# Designing a minibinder against a putative serine acetyltransferase

The target was a putative serine acetyltransferase from Actinomycetes.

Target sequence: MSSFFSTLTRDLGARSLPGVLAQAATVRGIATVLLRIEQAIGAKFPPIASVIKQFNHLLTGADIAWQASIGPGLTLFHPTGVVIGPFVTIGDDVQIQQGVTLEGPGFDIAKGEYAPSPVLGDRVRLGAGAKITGPLALGDGVTVGTNSVVTKDVPSHTTVVGVPARPVGSRTTDDDDALGAAER

Starting binder: MTAKEEFLEIVEELGIDIEEALKDKITRKLLKQYEQFAKMGVDREFLRKNYKFSLLIYWKQKQ

Here is the predicted structure of the unmutated complex.
Amino acid sequence: MSSFFSTLTRDLGARSLPGVLAQAATVRGIATVLLRIEQAIGAKFPPIASVIKQFNHLLTGADIAWQASIGPGLTLFHPTGVVIGPFVTIGDDVQIQQGVTLEGPGFDIAKGEYAPSPVLGDRVRLGAGAKITGPLALGDGVTVGTNSVVTKDVPSHTTVVGVPARPVGSRTTDDDDALGAAER
Amino acid sequence: MTAKEEFLEIVEELGIDIEEALKDKITRKLLKQYEQFAKMGVDREFLRKNYKFSLLIYWKQKQ
């Protein structure tokens, strides 16, 4: 119970009753509250958790499996179109924009087995529409740009953008300084 | 054999120190999730394969 409340206050960024009420009047607040309720119920009463998940999906547009492991401090800026599959694992203080997909590729017909789902560290930031589908590990402090498609593991503290996503900071800084220092 | 014991066998198979693994927050989340799916009756062969790969990719990039 206190763990549920402390997780929820970290998710919502609220430390006062007026702050909680302000967040509860928003669709993102509703999506977060229902998610944490379904996860708290989950293993004890799976059918009830599944009903709450369905209700959350219908009400807010967030399609987040209660089986997913999601650390406290989750921020759903815009829950619409967010998909998080049941085998996904996410660390603490992760930020997610609308339209983000975190899911395994499903059943691999060639291998006759399900492929693993993404594993994300702490303080990851996922831009609107980012697609992380498949057996991928994203380290702590990773940032994924808007509408980017991640196809490879991403080391900690790296920003990746594009389709397919590529690191932006390390390559641009090192190679361009000699030729275009004024352009930066 | 318990689900936790199965998971820790996987950790050992990958050459990951058990004590270090149990200190890692993400690895503990994976363990809890593994135990939860096992309790729900998800196929154990699938779970072992899935989580072995998840541990491998996570610990490889963690370096």

None of these binders was made or tested, and all structures and outcomes were computed.

## Round 1: Gly41Asp + Phe46Val + Lys49Ser

In the starting binder, the first parent, Phe46 lay against target Phe87 and Tyr114, Lys49 formed a salt bridge with target Glu113, and loop residue Gly41 made no lasting contact. With these substitutions, the binder was predicted to bind much less strongly.

Of the new residues, only Val46 touched the target, at Glu113. Lost packing and a more negative binder may both have contributed.

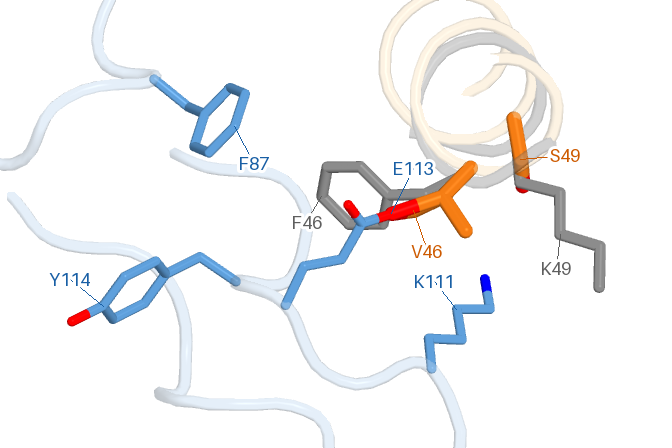
Phe46Val and Lys49Ser near target Phe87, Glu113 and Tyr114, with old side chains gray, new ones orange and target residues blue. These views use one predicted model apiece and draw its polar contacts as dashes; the description keeps to bonds found in a majority of the models.

## Round 2: Ile26Val

Ile26, in binder helix 3, rested on target Gly121. For predicted binding, shortening it to valine was detrimental.

Val26 still reached Gly121, but contacts elsewhere came and went. Binder Lys25 lost its salt bridge to target Asp122, a possible cause.

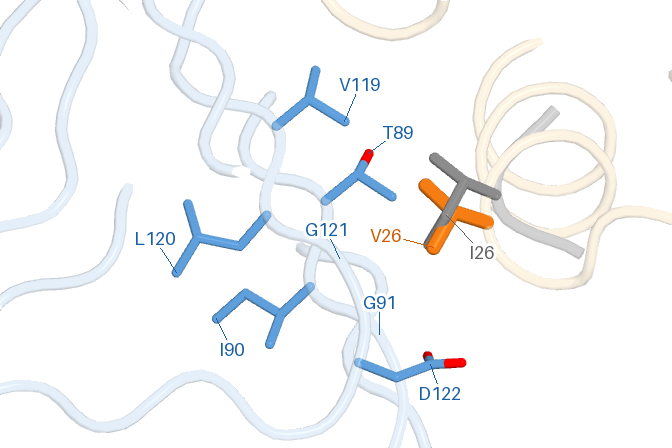
Ile26Val near target Gly121 and Asp122.

## Round 3: Lys29Asn + Gln33Ile + Asn50Ile

Binder Lys29 paired with target Asp92, and binder Asn50 touched target Pro116. Gln33, in helix 3, hydrogen-bonded to target Thr89 and the backbone of Gln67, Pro86 and Val88. With all three replaced, the complex was expected to be far less stable.

The variant could not be placed reliably. Isoleucine's side chain cannot form hydrogen bonds, a plausible but unisolated cause.

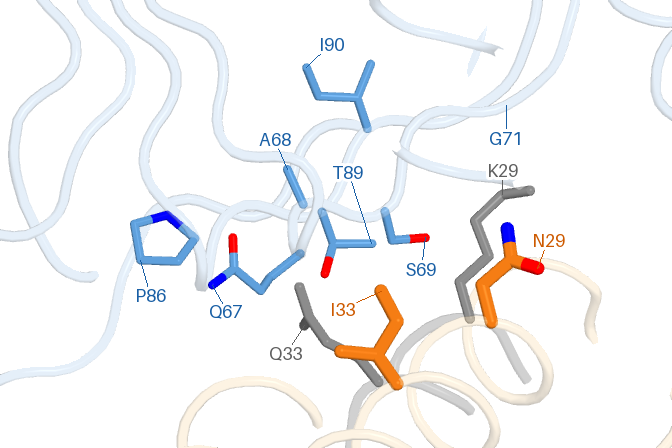
Gln33Ile and Lys29Asn near target Gln67, Pro86 and Thr89.

## Round 4: Gln33Leu + Met40Tyr + Asn50Trp

The parent's Gln33 held the target backbone, while its Met40 and Asn50 met target Trp66 and Pro116, respectively. So edited, the binder was predicted to bind far more weakly.

No dependable binding geometry emerged. Lost hydrogen bonds and crowding by the larger rings were both possible reasons.

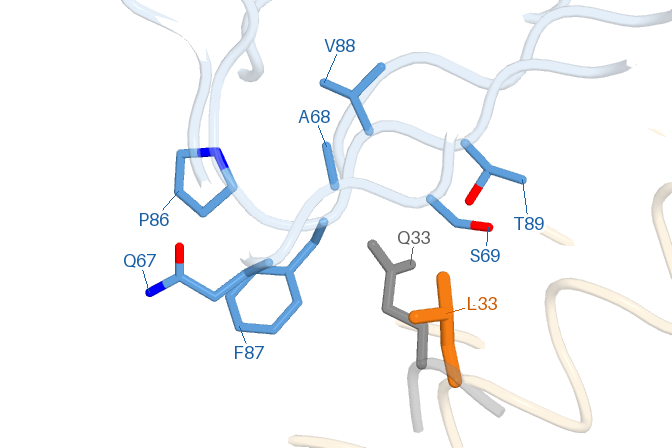
Gln33Leu near target Gln67, Pro86 and Val88.

## Round 5: Gln33Asn + Gln36Ser + Asn50Glu

Binder Gln36 touched target Ala43, a helical turn beyond the backbone-binding Gln33, and binder Asn50 lay on target Pro116. As far as modelled binding went, this combination was strongly detrimental.

The new contacts were uncertain. Asparagine keeps glutamine's amide but is one carbon shorter, so it may have fallen short of its partners.

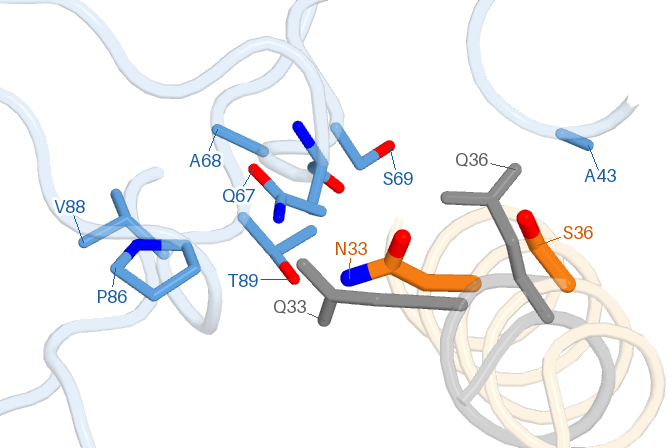
Gln33Asn and Gln36Ser near target Ala43, Gln67 and Thr89.

## Round 6: Lys25Arg + Gln36Met + Tyr51Met

The binder's Lys25 formed salt bridges with target Asp92 and Asp122, its Gln36 met target Ala43, and its Tyr51 grazed target Phe87. With these substitutions, the computed complex was less stable.

Arg25 kept both bridges and Met36 reached target Gln67, while Met51 made no persistent contact. These contacts did not clearly explain the decline.

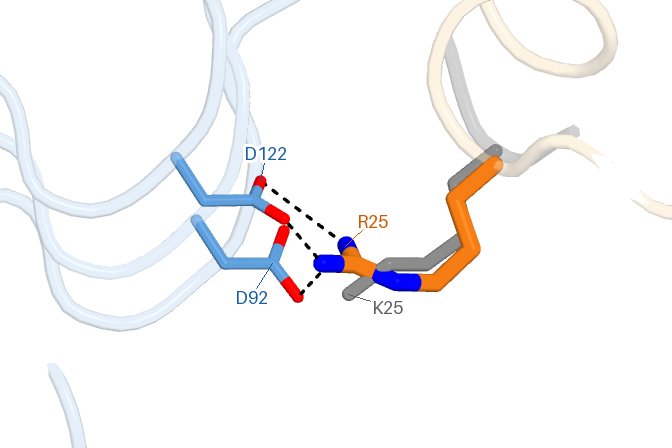
Lys25Arg beside target Asp92 and Asp122.

## Round 7: Phe37His

Phe37, in binder helix 3, sat against target Gln67, Pro86 and Phe87. Given histidine there, the binder was predicted to bind less strongly.

His37 kept those neighbors and added a hydrogen bond to the Pro86 backbone. That bond perhaps failed to repay the cost of removing water from a more polar ring.

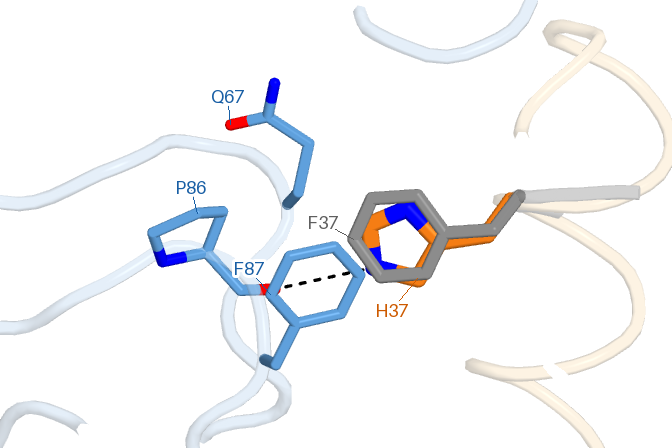
Phe37His beside target Gln67, Pro86 and Phe87.

## Round 8: Lys29Met

The parent was still the starting binder, whose Lys29 lay along target Thr89 and Gly91 and paired with Asp92. For predicted binding, methionine was beneficial, and this variant became the parent.

Met29 settled against target Ser69, Ile70 and Thr89. Binder Lys25 gained packing with target Asp92, while binder Ile26 left target Gly121. A flexible nonpolar chain fitting this patch apparently outweighed the lost salt bridge.

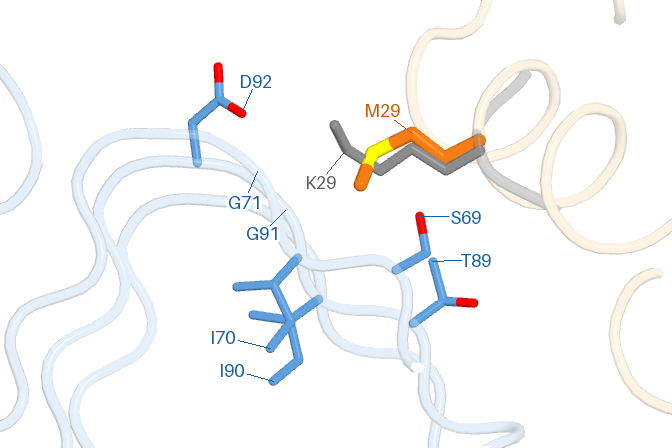
Lys29Met near target Ser69, Ile70, Thr89 and Asp92.

## Round 9: Lys25His + Met29Phe + Met40Tyr

The parent's Lys25 bridged target Asp92 and Asp122, its Met29 covered the target's Ile70 patch, and its Met40 touched target Trp66. Once these were replaced, the complex was expected to be much less stable.

The binder's position was unresolved. Mostly uncharged histidine probably weakened the salt bridges, and rigid rings may have fitted poorly where methionines could bend.

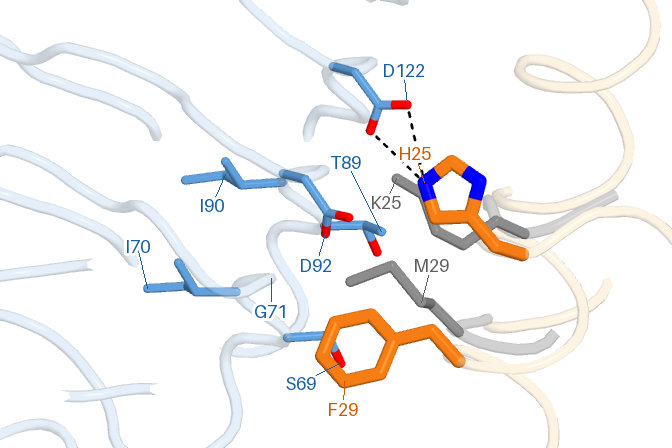
Met29Phe and Lys25His near target Ile70, Asp92 and Asp122.

## Round 10: Gln36Met + Asn50Val + Ser54Gln

Binder Gln36 now only skimmed target Ala43, Trp66 and Gln67. In helix 4, Asn50 rested on target Pro116, and Ser54 brushed target Pro116 and Val119. The substituted binder was predicted to bind more strongly and became the parent.

Met36 packed against target Trp66 and Gln67, and Val50 against target Phe87, Ala115 and Pro116. Gln54 lay on target Pro116 and Val119 and hydrogen-bonded to the Ser117 backbone. Broader nonpolar contact and longer polar reach probably helped, though no substitution could be credited alone.

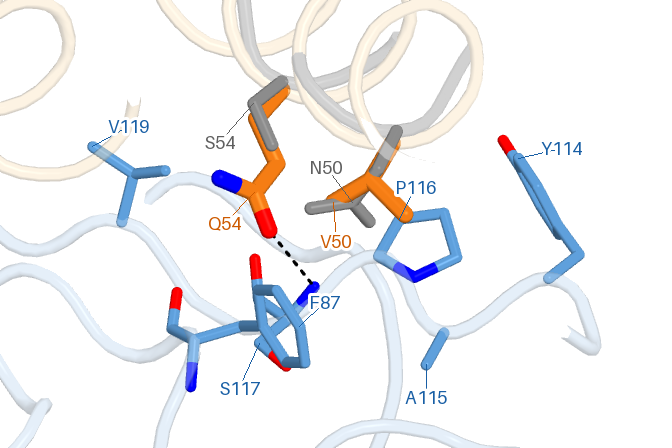
Ser54Gln and Asn50Val near target Phe87, Pro116, Ser117 and Val119.

## Round 11: Met29Leu + Met36His + Phe46Glu

The binder's Met29 touched target Ser69, Ile70 and Thr89; its Met36, target Trp66 and Gln67; and its Phe46, target Phe87, Glu113 and Ala115. For computed binding, replacing them was highly detrimental.

Leu29 kept only Thr89, His36 met target Ala43 and Trp66, and Glu46 kept only Glu113. Reduced packing and repulsion between the glutamates were likely contributors.

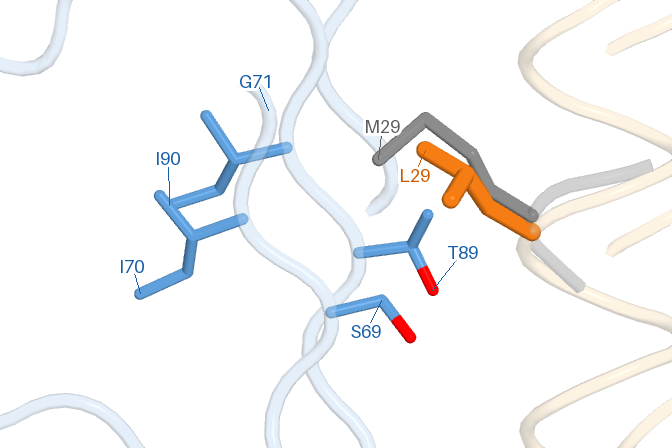
Met29Leu near target Ser69, Ile70 and Thr89.

## Round 12: Phe46Val

Binder Phe46, resting on target Phe87, Glu113 and Ala115, was now changed alone. The modelled complex was about as stable as before, and the parent was retained.

Val46 touched target Tyr114, as did binder Val42 and Val50, perhaps compensating for the missing ring. This suggested that valine alone did not explain round 1, although the parents differed.

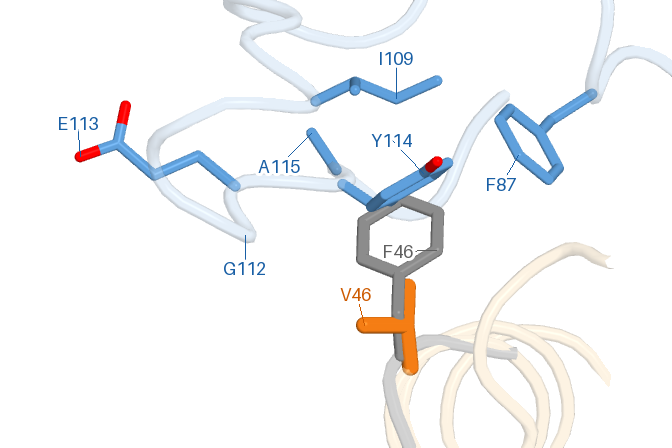
Phe46Val near target Phe87, Glu113 and Tyr114.

## Round 13: Lys32Phe + Gln33Asn + Ile57Met

In the binder, Lys32 had no regular target partner, Gln33 made its hydrogen bonds, and Ile57 lay on target Pro135, Leu136 and Ala137. With these substitutions, predicted binding was much weaker.

No trustworthy arrangement was found. As in round 5, shortening residue 33 was a reasonable suspect, but other changes accompanied it.

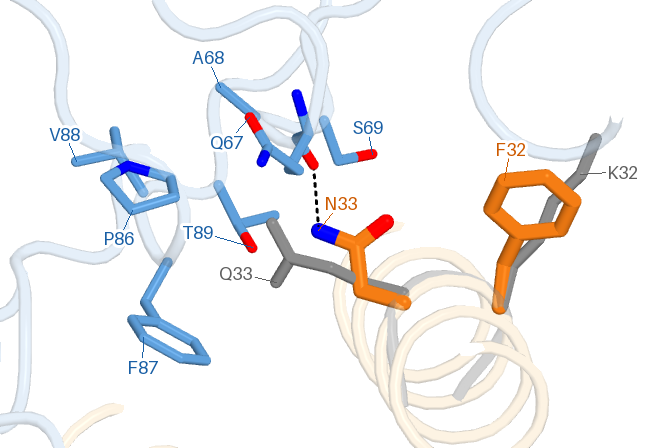
Gln33Asn and Lys32Phe near target Gln67, Ser69 and Thr89.

## Round 14: Gln33Met

Besides hydrogen-bonding to the target backbone and Thr89, binder Gln33 leaned on target Phe87. As far as predicted binding went, methionine alone was severely detrimental.

The variant had no reliable placement. Methionine resembles glutamine in size but lacks its amide, which pointed to hydrogen bonding as this position's main job.

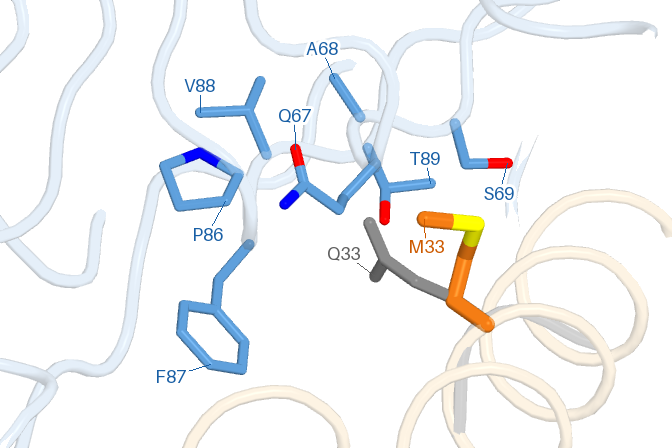
Gln33Met, laid onto the parent's pose, near target Gln67, Pro86, Val88 and Thr89.

## Round 15: Met40Leu + Phe53Glu + Ile57Val

The binder's Met40 touched target Ala43 and Trp66; its Phe53, target Tyr114, Pro116 and Pro135; and its Ile57, target Pro135 through Ala137. With these substitutions, the complex was predicted to be more stable, and the variant became the parent.

Leu40 added target Pro46, Val57 kept isoleucine's partners, and Glu53 retained only Pro116. Leucine's extra packing may have helped, but the contacts did not fully explain the gain or apportion it.

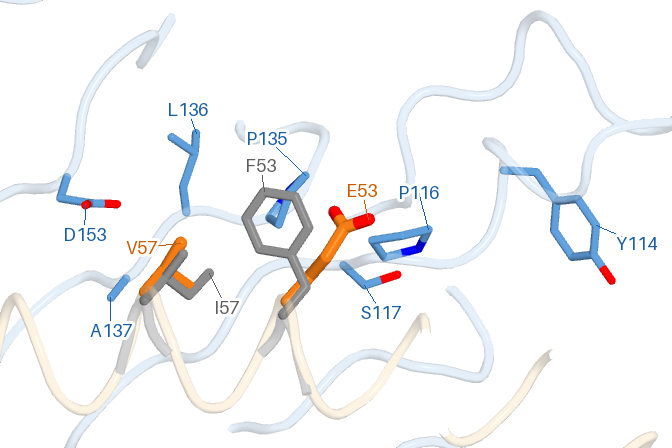
Ile57Val and Phe53Glu near target Pro116, Pro135 and Ala137.

## Round 16: Gln33Leu

Binder Gln33 still bonded to target Thr89 and the backbone of Gln67, Pro86 and Val88. With leucine there, the binder was expected to bind far less strongly.

Its contacts could not be assigned with confidence. Packing elsewhere apparently could not make up for the missing amide.

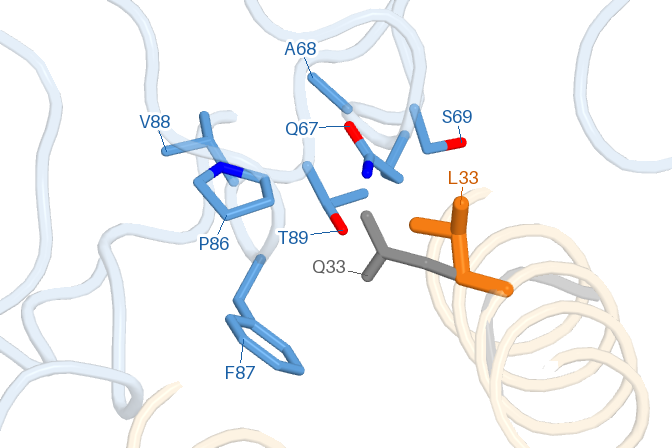
Gln33Leu, laid onto the parent's pose, near target Gln67, Pro86, Val88 and Thr89.

## The final design

The best design came from round 15 and was predicted to bind far more strongly than the start. It carried Lys29Met + Gln36Met + Met40Leu + Asn50Val + Phe53Glu + Ser54Gln + Ile57Val.

Final binder: MTAKEEFLEIVEELGIDIEEALKDKITRMLLKQYEMFAKLGVDREFLRKVYKEQLLVYWKQKQ

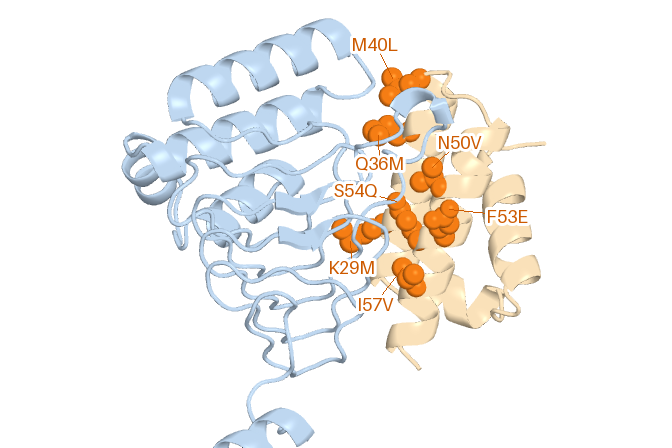
The final complex, with the target pale blue, the binder pale orange and side chains that differ from the start as orange spheres.

## What this target wants from a binder

Above all, the predictions favored glutamine at binder position 33, hydrogen-bonded to the backbone of the target's loops. Around it in helix 3, they favored Met29 against target Ser69, Ile70 and Thr89, and Phe37 against target Pro86 and Phe87. Binder Lys25 kept a positive charge beside target Asp92 and Asp122.

As parts of combinations, they favored nonpolar Met36 and Leu40 around target Trp66 and, in helix 4, Val50 on target Phe87 and Pro116, Gln54 reaching the target's Ser117 backbone, and Val57 on target Pro135 through Ala137. Binder position 53 needed no aromatic ring in the final combination, and position 46 tolerated valine as a lone change.

The predictions argued against replacing binder Gln33, making position 37 more polar, or shortening Ile26 in the starting binder. Less certainly, since other substitutions came along, they disfavored an acid facing target Glu113 and aromatic rings at binder positions 29 and 40.